Designing a nanobody against ArsD

The target is ArsD, the arsenical resistance operon trans-acting repressor of Escherichia coli.

Target sequence: MKMLTVFDPAMCCSTGVCGSDVDQVLVNFSADVQWLKGRGVQIERYNLAHEPMSFVENEKAKAFLEASGAEGLPLLLLDGETVMAGRYPKRAELARWFGIPLEKVGLASTSCCGGKTSCC

Starting nanobody, numbered sequentially rather than by an antibody scheme: EVQLVESGGGLVQAGGSLRLSCAASGFIIVIFLDGWYRQAPGKQRVVVASIEGNGRKNYPDSVKGRFTISRDNAKNTVYLQMNSLKPEDTAVYYCAKFYVPGWSLWNHWGQGTQVTVSS

Predicted structure:
């Protein structure tokens, strides 16, 4: 299974929920990370404020910061190779990277879970 | 070759206040992050405050509302104002700076300053 490494910008937490503050993009990504981990995917996340040494010790992250600055984060590596920078991937992009089939969007179903094996 | 010197630690009673200073000397082109970290005996070093080059500040919940990080660019000094101190805040406090001199990213840690909060 491929490994995803995420270098996050400085923030109080990785979930996108810090007390009453909500960052919906981070909330969505954190849910997607949990979805991947539930499927056995290896994922590591490093926060610039919490784990700054991980940025210095990873040659790709170090070079990225030198070239793009902290404003260029997040940086995502798949098996050590850059696959995305400057934004977080959508669930469909993550599924493609890991070869995980997604439930079809837009299935012609007029109801959810009325005894059927698939909904919506 | 940046050098960081922490000061301002000491012994204080619970509920008291201390202000830590982290004076930097040396050549700095770009600052990514200044941070205050603490390490109690037998525990891991953890961040208690950070300030980015653009001024954005971050705190963990354990100190939010009690600790304030600030930066004085004219003095090349970063401060940590610690209020309403608790015995659990007892630790060696370190500052760290992540910055670029020339063409390479560096991190530098200070030597630490002891903060002891008596009950």

All structures and changes in binding described here are computational predictions, not measurements.

1. Q: What does S104T do in the binder's CDR3? The starting design has no reliable pose, so the contacts of S104 are unknown.

A: The mutation is predicted to be neutral, and the start remains the baseline. Threonine's extra methyl group leaves the pose unresolved.

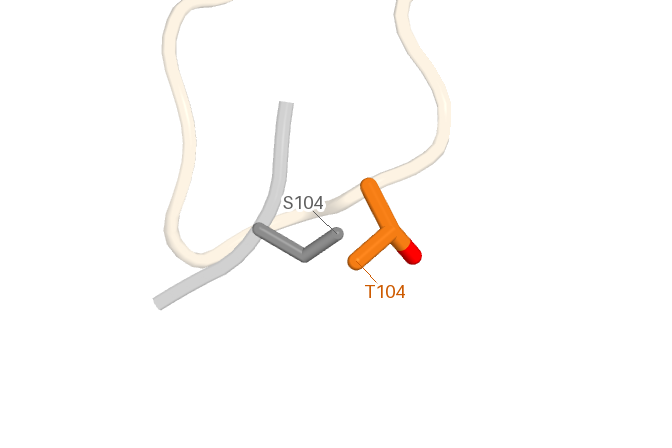
S104T, with the old binder laid onto the new pose and no target residue near enough to draw; close-ups show old side chains in gray, new ones in orange and target residues in blue. In every panel, a dashed line is a polar contact in that particular model; the text follows the consensus of the predictions, so the two can differ.

2. Q: What about L33M in CDR1, where the leucine's partners are also unknown?

A: This too is neutral in silico and is set aside. Swapping a branched hydrophobic side chain for a more flexible one still gives no dependable pose.

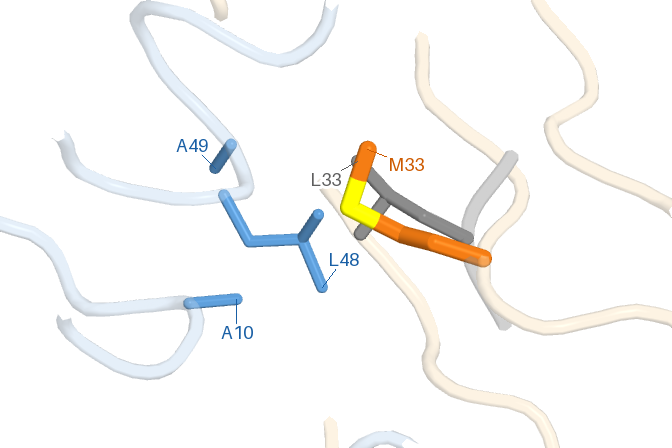
L33M with target residues A10, L48 and A49.

3. Q: How does F32I+S104T fare? Neither F32 in CDR1 nor S104 has contacts that can be assigned.

A: It is a far better predicted binder and becomes the baseline. A pose emerges in which I32 rests against target L65 and T104 grazes target K62 and E66. Since S104T alone is neutral, F32I appears decisive, though it may need the threonine. Isoleucine may fit beside this target helix where an aromatic ring is too bulky.

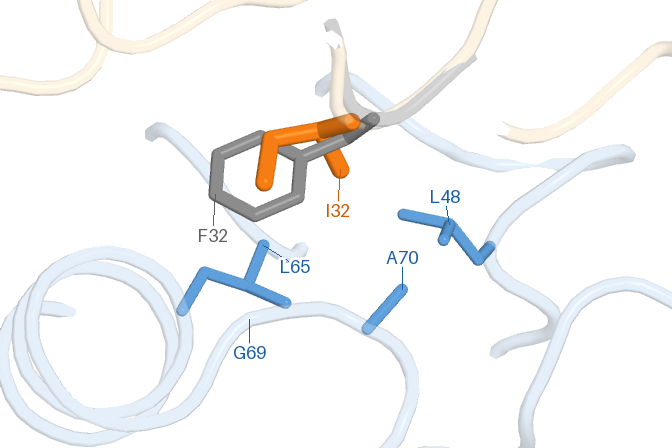
F32I with target residues L48, L65, G69 and A70.

4. Q: What happens with L33W+W103S? In the baseline, L33 lies against target L48, and W103 in CDR3 only brushes target E66.

A: The variant underperforms badly in silico and is dropped. It can no longer be placed reliably. Tryptophan may crowd position 33, or serine may unsettle CDR3, but the two effects cannot be separated.

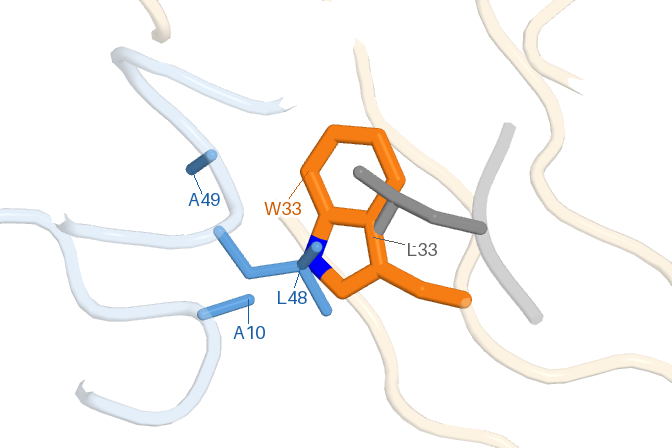
L33W with target residues A10, L48 and A49.

5. Q: What does V30R do in CDR1, where the valine makes no consistent target contact?

A: It is predicted to be beneficial and joins the baseline. R30 hydrogen-bonds to the backbone of target E66 and touches target G69, while binder L105 gains contact with target V56. The longer side chain may suit this edge of the interface better than short, beta-branched valine.

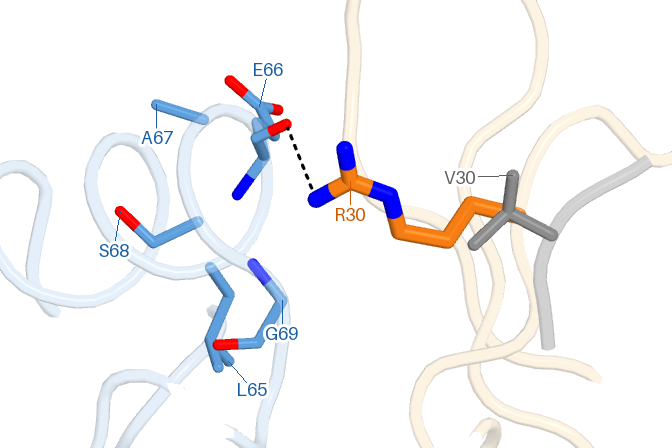
V30R with target residues L65 through G69.

6. Q: How does R30L compare, replacing the arginine that meets target G69 and the E66 backbone?

A: Predicted binding is about the same, so R30 stays. L30 has no lasting target contact. Binder I32 picks up target G69, and binder Y37 and W109 reach target P52. Meanwhile, binder L105 leaves target V56, and binder D61 loses a hydrogen bond to the target G19 backbone. The arginine's hydrogen bond thus seems dispensable, perhaps because packing elsewhere compensates.

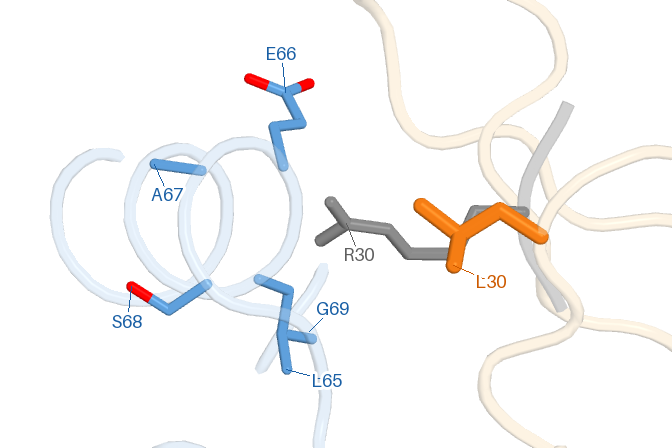
R30L with target residues L65 through G69.

7. Q: What is the effect of E52F+L105H? E52 in CDR2 touches target A10. L105 in CDR3 sits among target V56, K62, L65 and E66, and its backbone hydrogen-bonds to E66.

A: This is expected to be a much weaker binder and is not kept. The pose becomes uncertain. Polar histidine may be a poor substitute for a well-enclosed leucine, although the bulky phenylalanine could also be responsible.

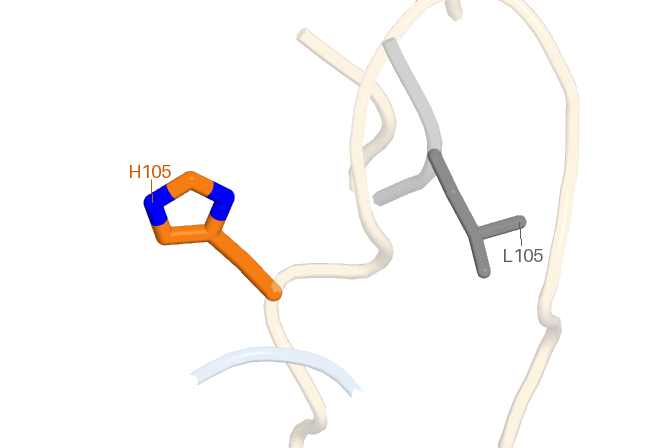
L105H, with the old binder laid onto the new pose and no target residue near enough to draw.

8. Q: What does F98L do in CDR3, where the phenylalanine leans on target P52?

A: It is predicted to be neutral, and F98 stays. L98 makes only glancing contact with target L48 and V56. In this baseline, a smaller hydrophobic side chain apparently serves about as well as the ring.

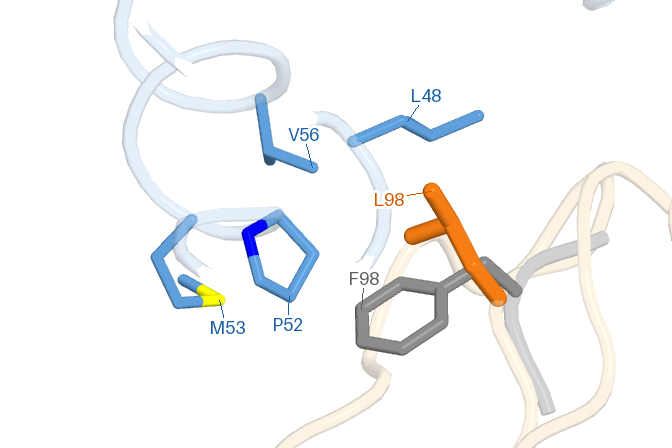
F98L with target residues L48, P52, M53 and V56.

9. Q: What about L105E, which changes only the leucine nestled among target V56, K62, L65 and E66?

A: The mutation is predicted to be deleterious, so L105 stays. E105 holds no stable contact, and binder R30 loses its hydrogen bond to target E66, although binder L33 and E52 gain contacts around target A10. Glutamate is probably costly to bury against nonpolar side chains, and target E66 may repel it.

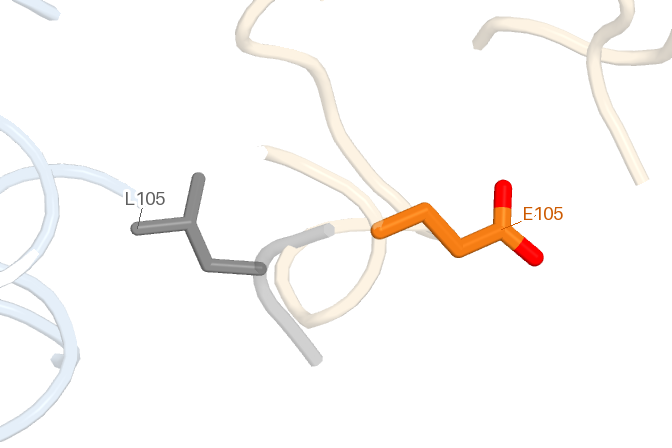
L105E, with the old binder laid onto the new pose and no target residue near enough to draw.

10. Q: How does N58V+V100H fare? N58 in CDR2 hydrogen-bonds to the target A10 backbone and touches target M11, while V100 in CDR3 rests on target E66.

A: It is a poorer predicted binder, and the baseline holds. V58 contacts target A10, M11 and C12 without the hydrogen bond, and H100 still touches target E66. Among other shifts, binder R30 moves its hydrogen bond from the backbone of target E66 to that of A67. Neither mutation can be blamed individually.

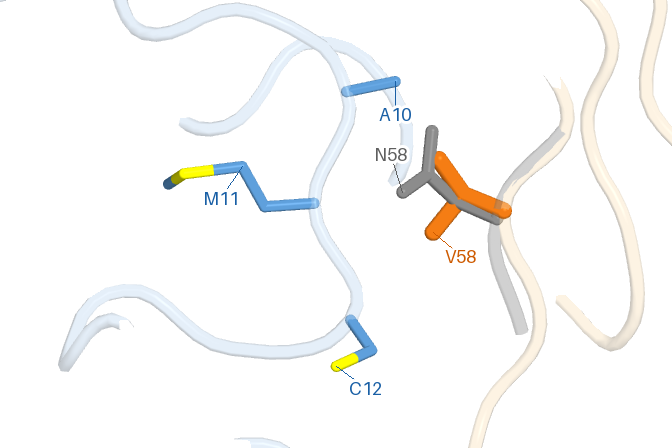
N58V with target residues A10, M11 and C12.

11. Q: What happens with E52L, where the glutamate lies against target A10?

A: The variant outperforms the baseline in silico and replaces it. L52 keeps the contact with target A10, and binder Y37 gains target P52, while binder I32 and L105 lose target L65 and V56, respectively. Leucine plausibly suits a nonpolar alanine neighbor because it avoids stripping water from a charge.

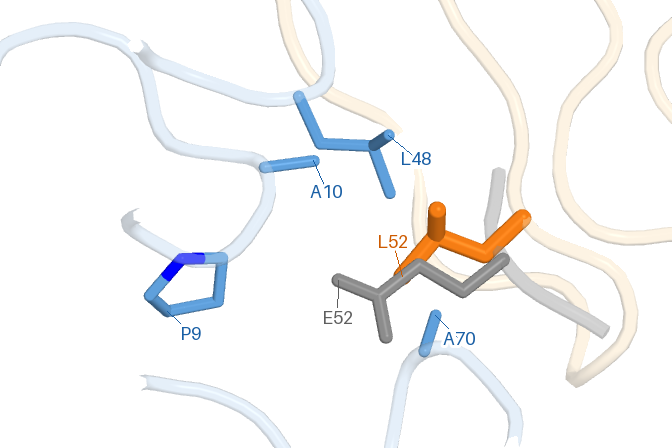
E52L with target residues P9, A10, L48 and A70.

12. Q: What does F98L do in this baseline, where F98 contacts target P52, M53 and V56?

A: Here it is predicted to be strongly deleterious and is rejected. L98 touches target L48 and P52 but not M53 or V56. Binder V47, N54 and W109 also lose contacts, while binder T104 and L105 gain some. The ring now covers more of the target helix, which may explain why a previously neutral mutation becomes costly.

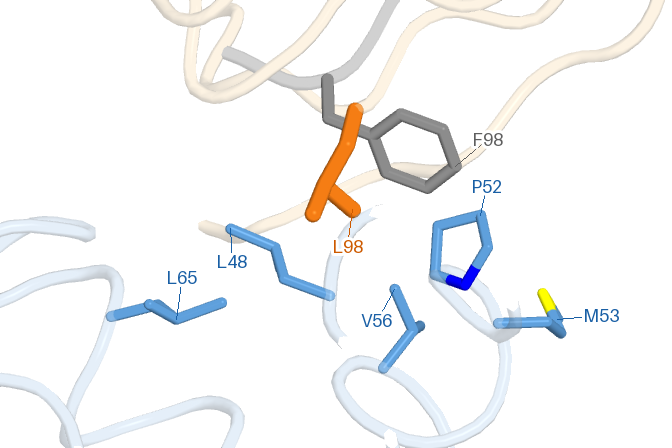
F98L with target residues L48, P52, M53, V56 and L65.

13. Q: What about N107L in CDR3, where the asparagine sits against target M53?

A: The variant is expected to be a weaker binder, so N107 stays. L107 reaches both target P52 and M53, but binder Y37, L52 and F98 lose target P52, A10 and M53, respectively. Despite a few gains elsewhere, leucine may win its place by displacing useful neighbors.

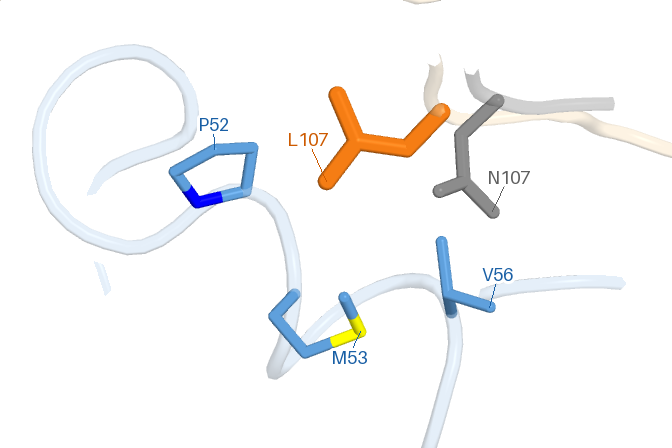
N107L with target residues P52, M53 and V56.

14. Q: What is the effect of W106S, at a CDR3 position with no persistent target contact?

A: It is neutral in silico and is not carried forward. S106 does not engage the target either. Binder L105 regains target V56, and binder N54 loses its hydrogen bond to target E71. The large ring seems to contribute little to the interface.

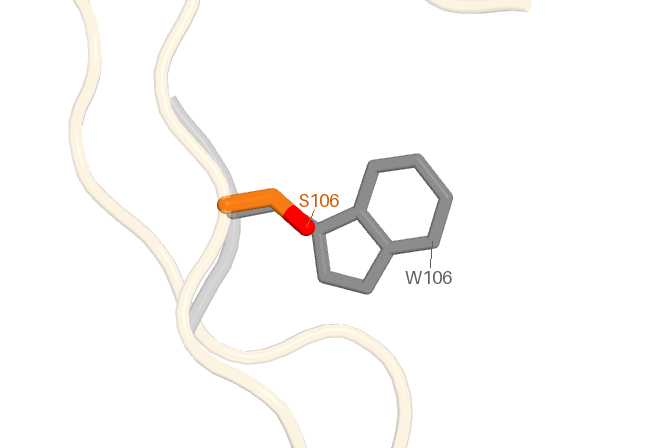
W106S, with no target residue near enough to draw.

15. Q: How does N58L compare? In the current baseline, N58 simply touches target M11.

A: It is a comparable predicted binder, and N58 stays. L58 contacts target A10 and M11, while the hydrogen bond from binder N54 to target E71 disappears, so the changes may cancel. This tolerance hints that V100H causes the predicted loss in variant 10, though both the baseline and the residue at 58 differ there.

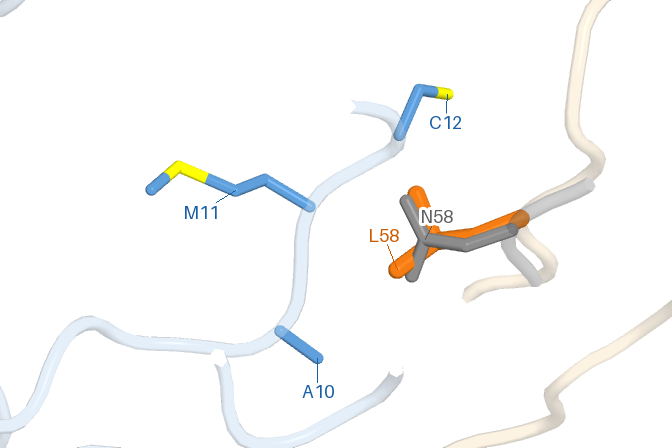
N58L with target residues A10, M11 and C12.

16. Q: What does N107G do at the position that meets target M53?

A: It underperforms by a wide margin in silico and is discarded. G107 makes no sustained contact, and binder Y37 and W109 lose target P52 and M53, respectively, although binder T104 and L105 gain contacts. Glycine removes the side chain and may also loosen CDR3, disturbing the packing around it.

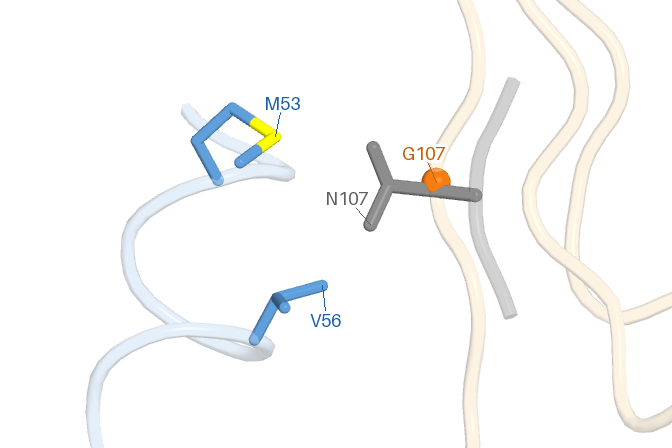
N107G with target residues M53 and V56.

17. Q: What happens with V100N, where the valine rests on target E66?

A: The result is a far poorer predicted binder, so V100 stays. With no trustworthy pose, contacts cannot explain the loss. Valine may help shape CDR3 or cover the nonpolar stem of target E66 in a way asparagine cannot.

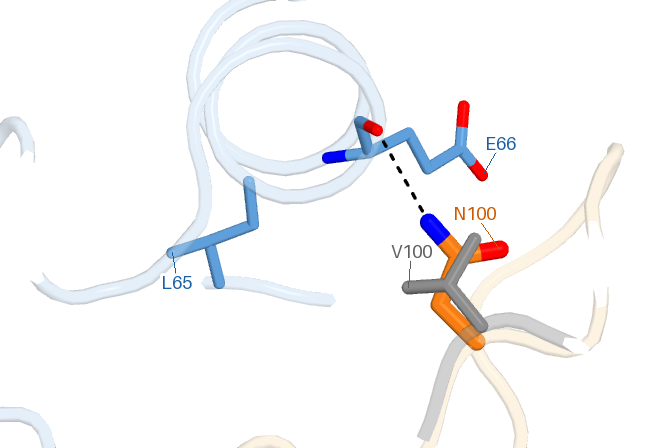
V100N with target residues L65 and E66.

The best design overall is variant 11, carrying V30R+F32I+E52L+S104T. It is a far better predicted binder than the start, and its interface is modelled with confidence.

Final sequence: EVQLVESGGGLVQAGGSLRLSCAASGFIIRIILDGWYRQAPGKQRVVVASILGNGRKNYPDSVKGRFTISRDNAKNTVYLQMNSLKPEDTAVYYCAKFYVPGWTLWNHWGQGTQVTVSS

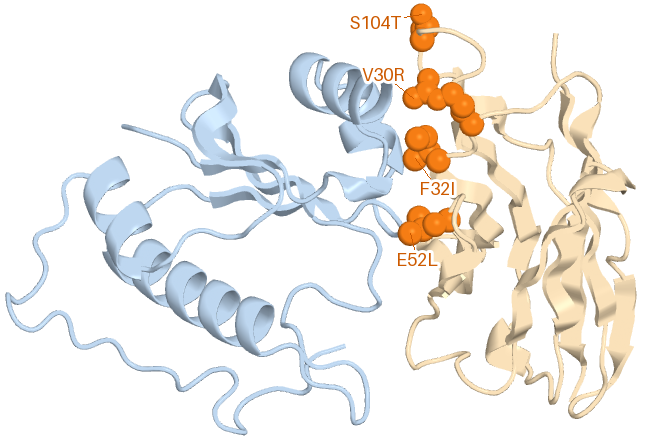
The final complex, with the target in pale blue, the binder in pale orange and side chains that differ from the start as orange spheres.

What does ArsD want from a binder? The predictions favor mostly nonpolar packing against two helical patches. Target P52, M53 and V56 are covered by the binder's aromatic F98, helped by framework Y37 and W109 and by N107, which is preferred to both leucine and glycine. Target K62, L65 and E66 take a leucine at binder position 105, with V100 also resting on E66. Beside that helix, isoleucine is favored over phenylalanine at binder position 32.

At the target's loops, A10 favors leucine over glutamate at binder position 52, and binder V47 covers A49 and H50. Hydrogen bonds link binder R30, Y37 and N54 to target E66, A49 and E71, respectively. There is some latitude: binder position 30 accepts arginine or leucine, 58 asparagine or leucine, and 106 tryptophan or serine.

The predictions argue against a negative charge at binder position 105, asparagine at 100, and shrinking F98 to leucine once L52 is in place. A mutation that is neutral in one baseline is worth checking again in the next.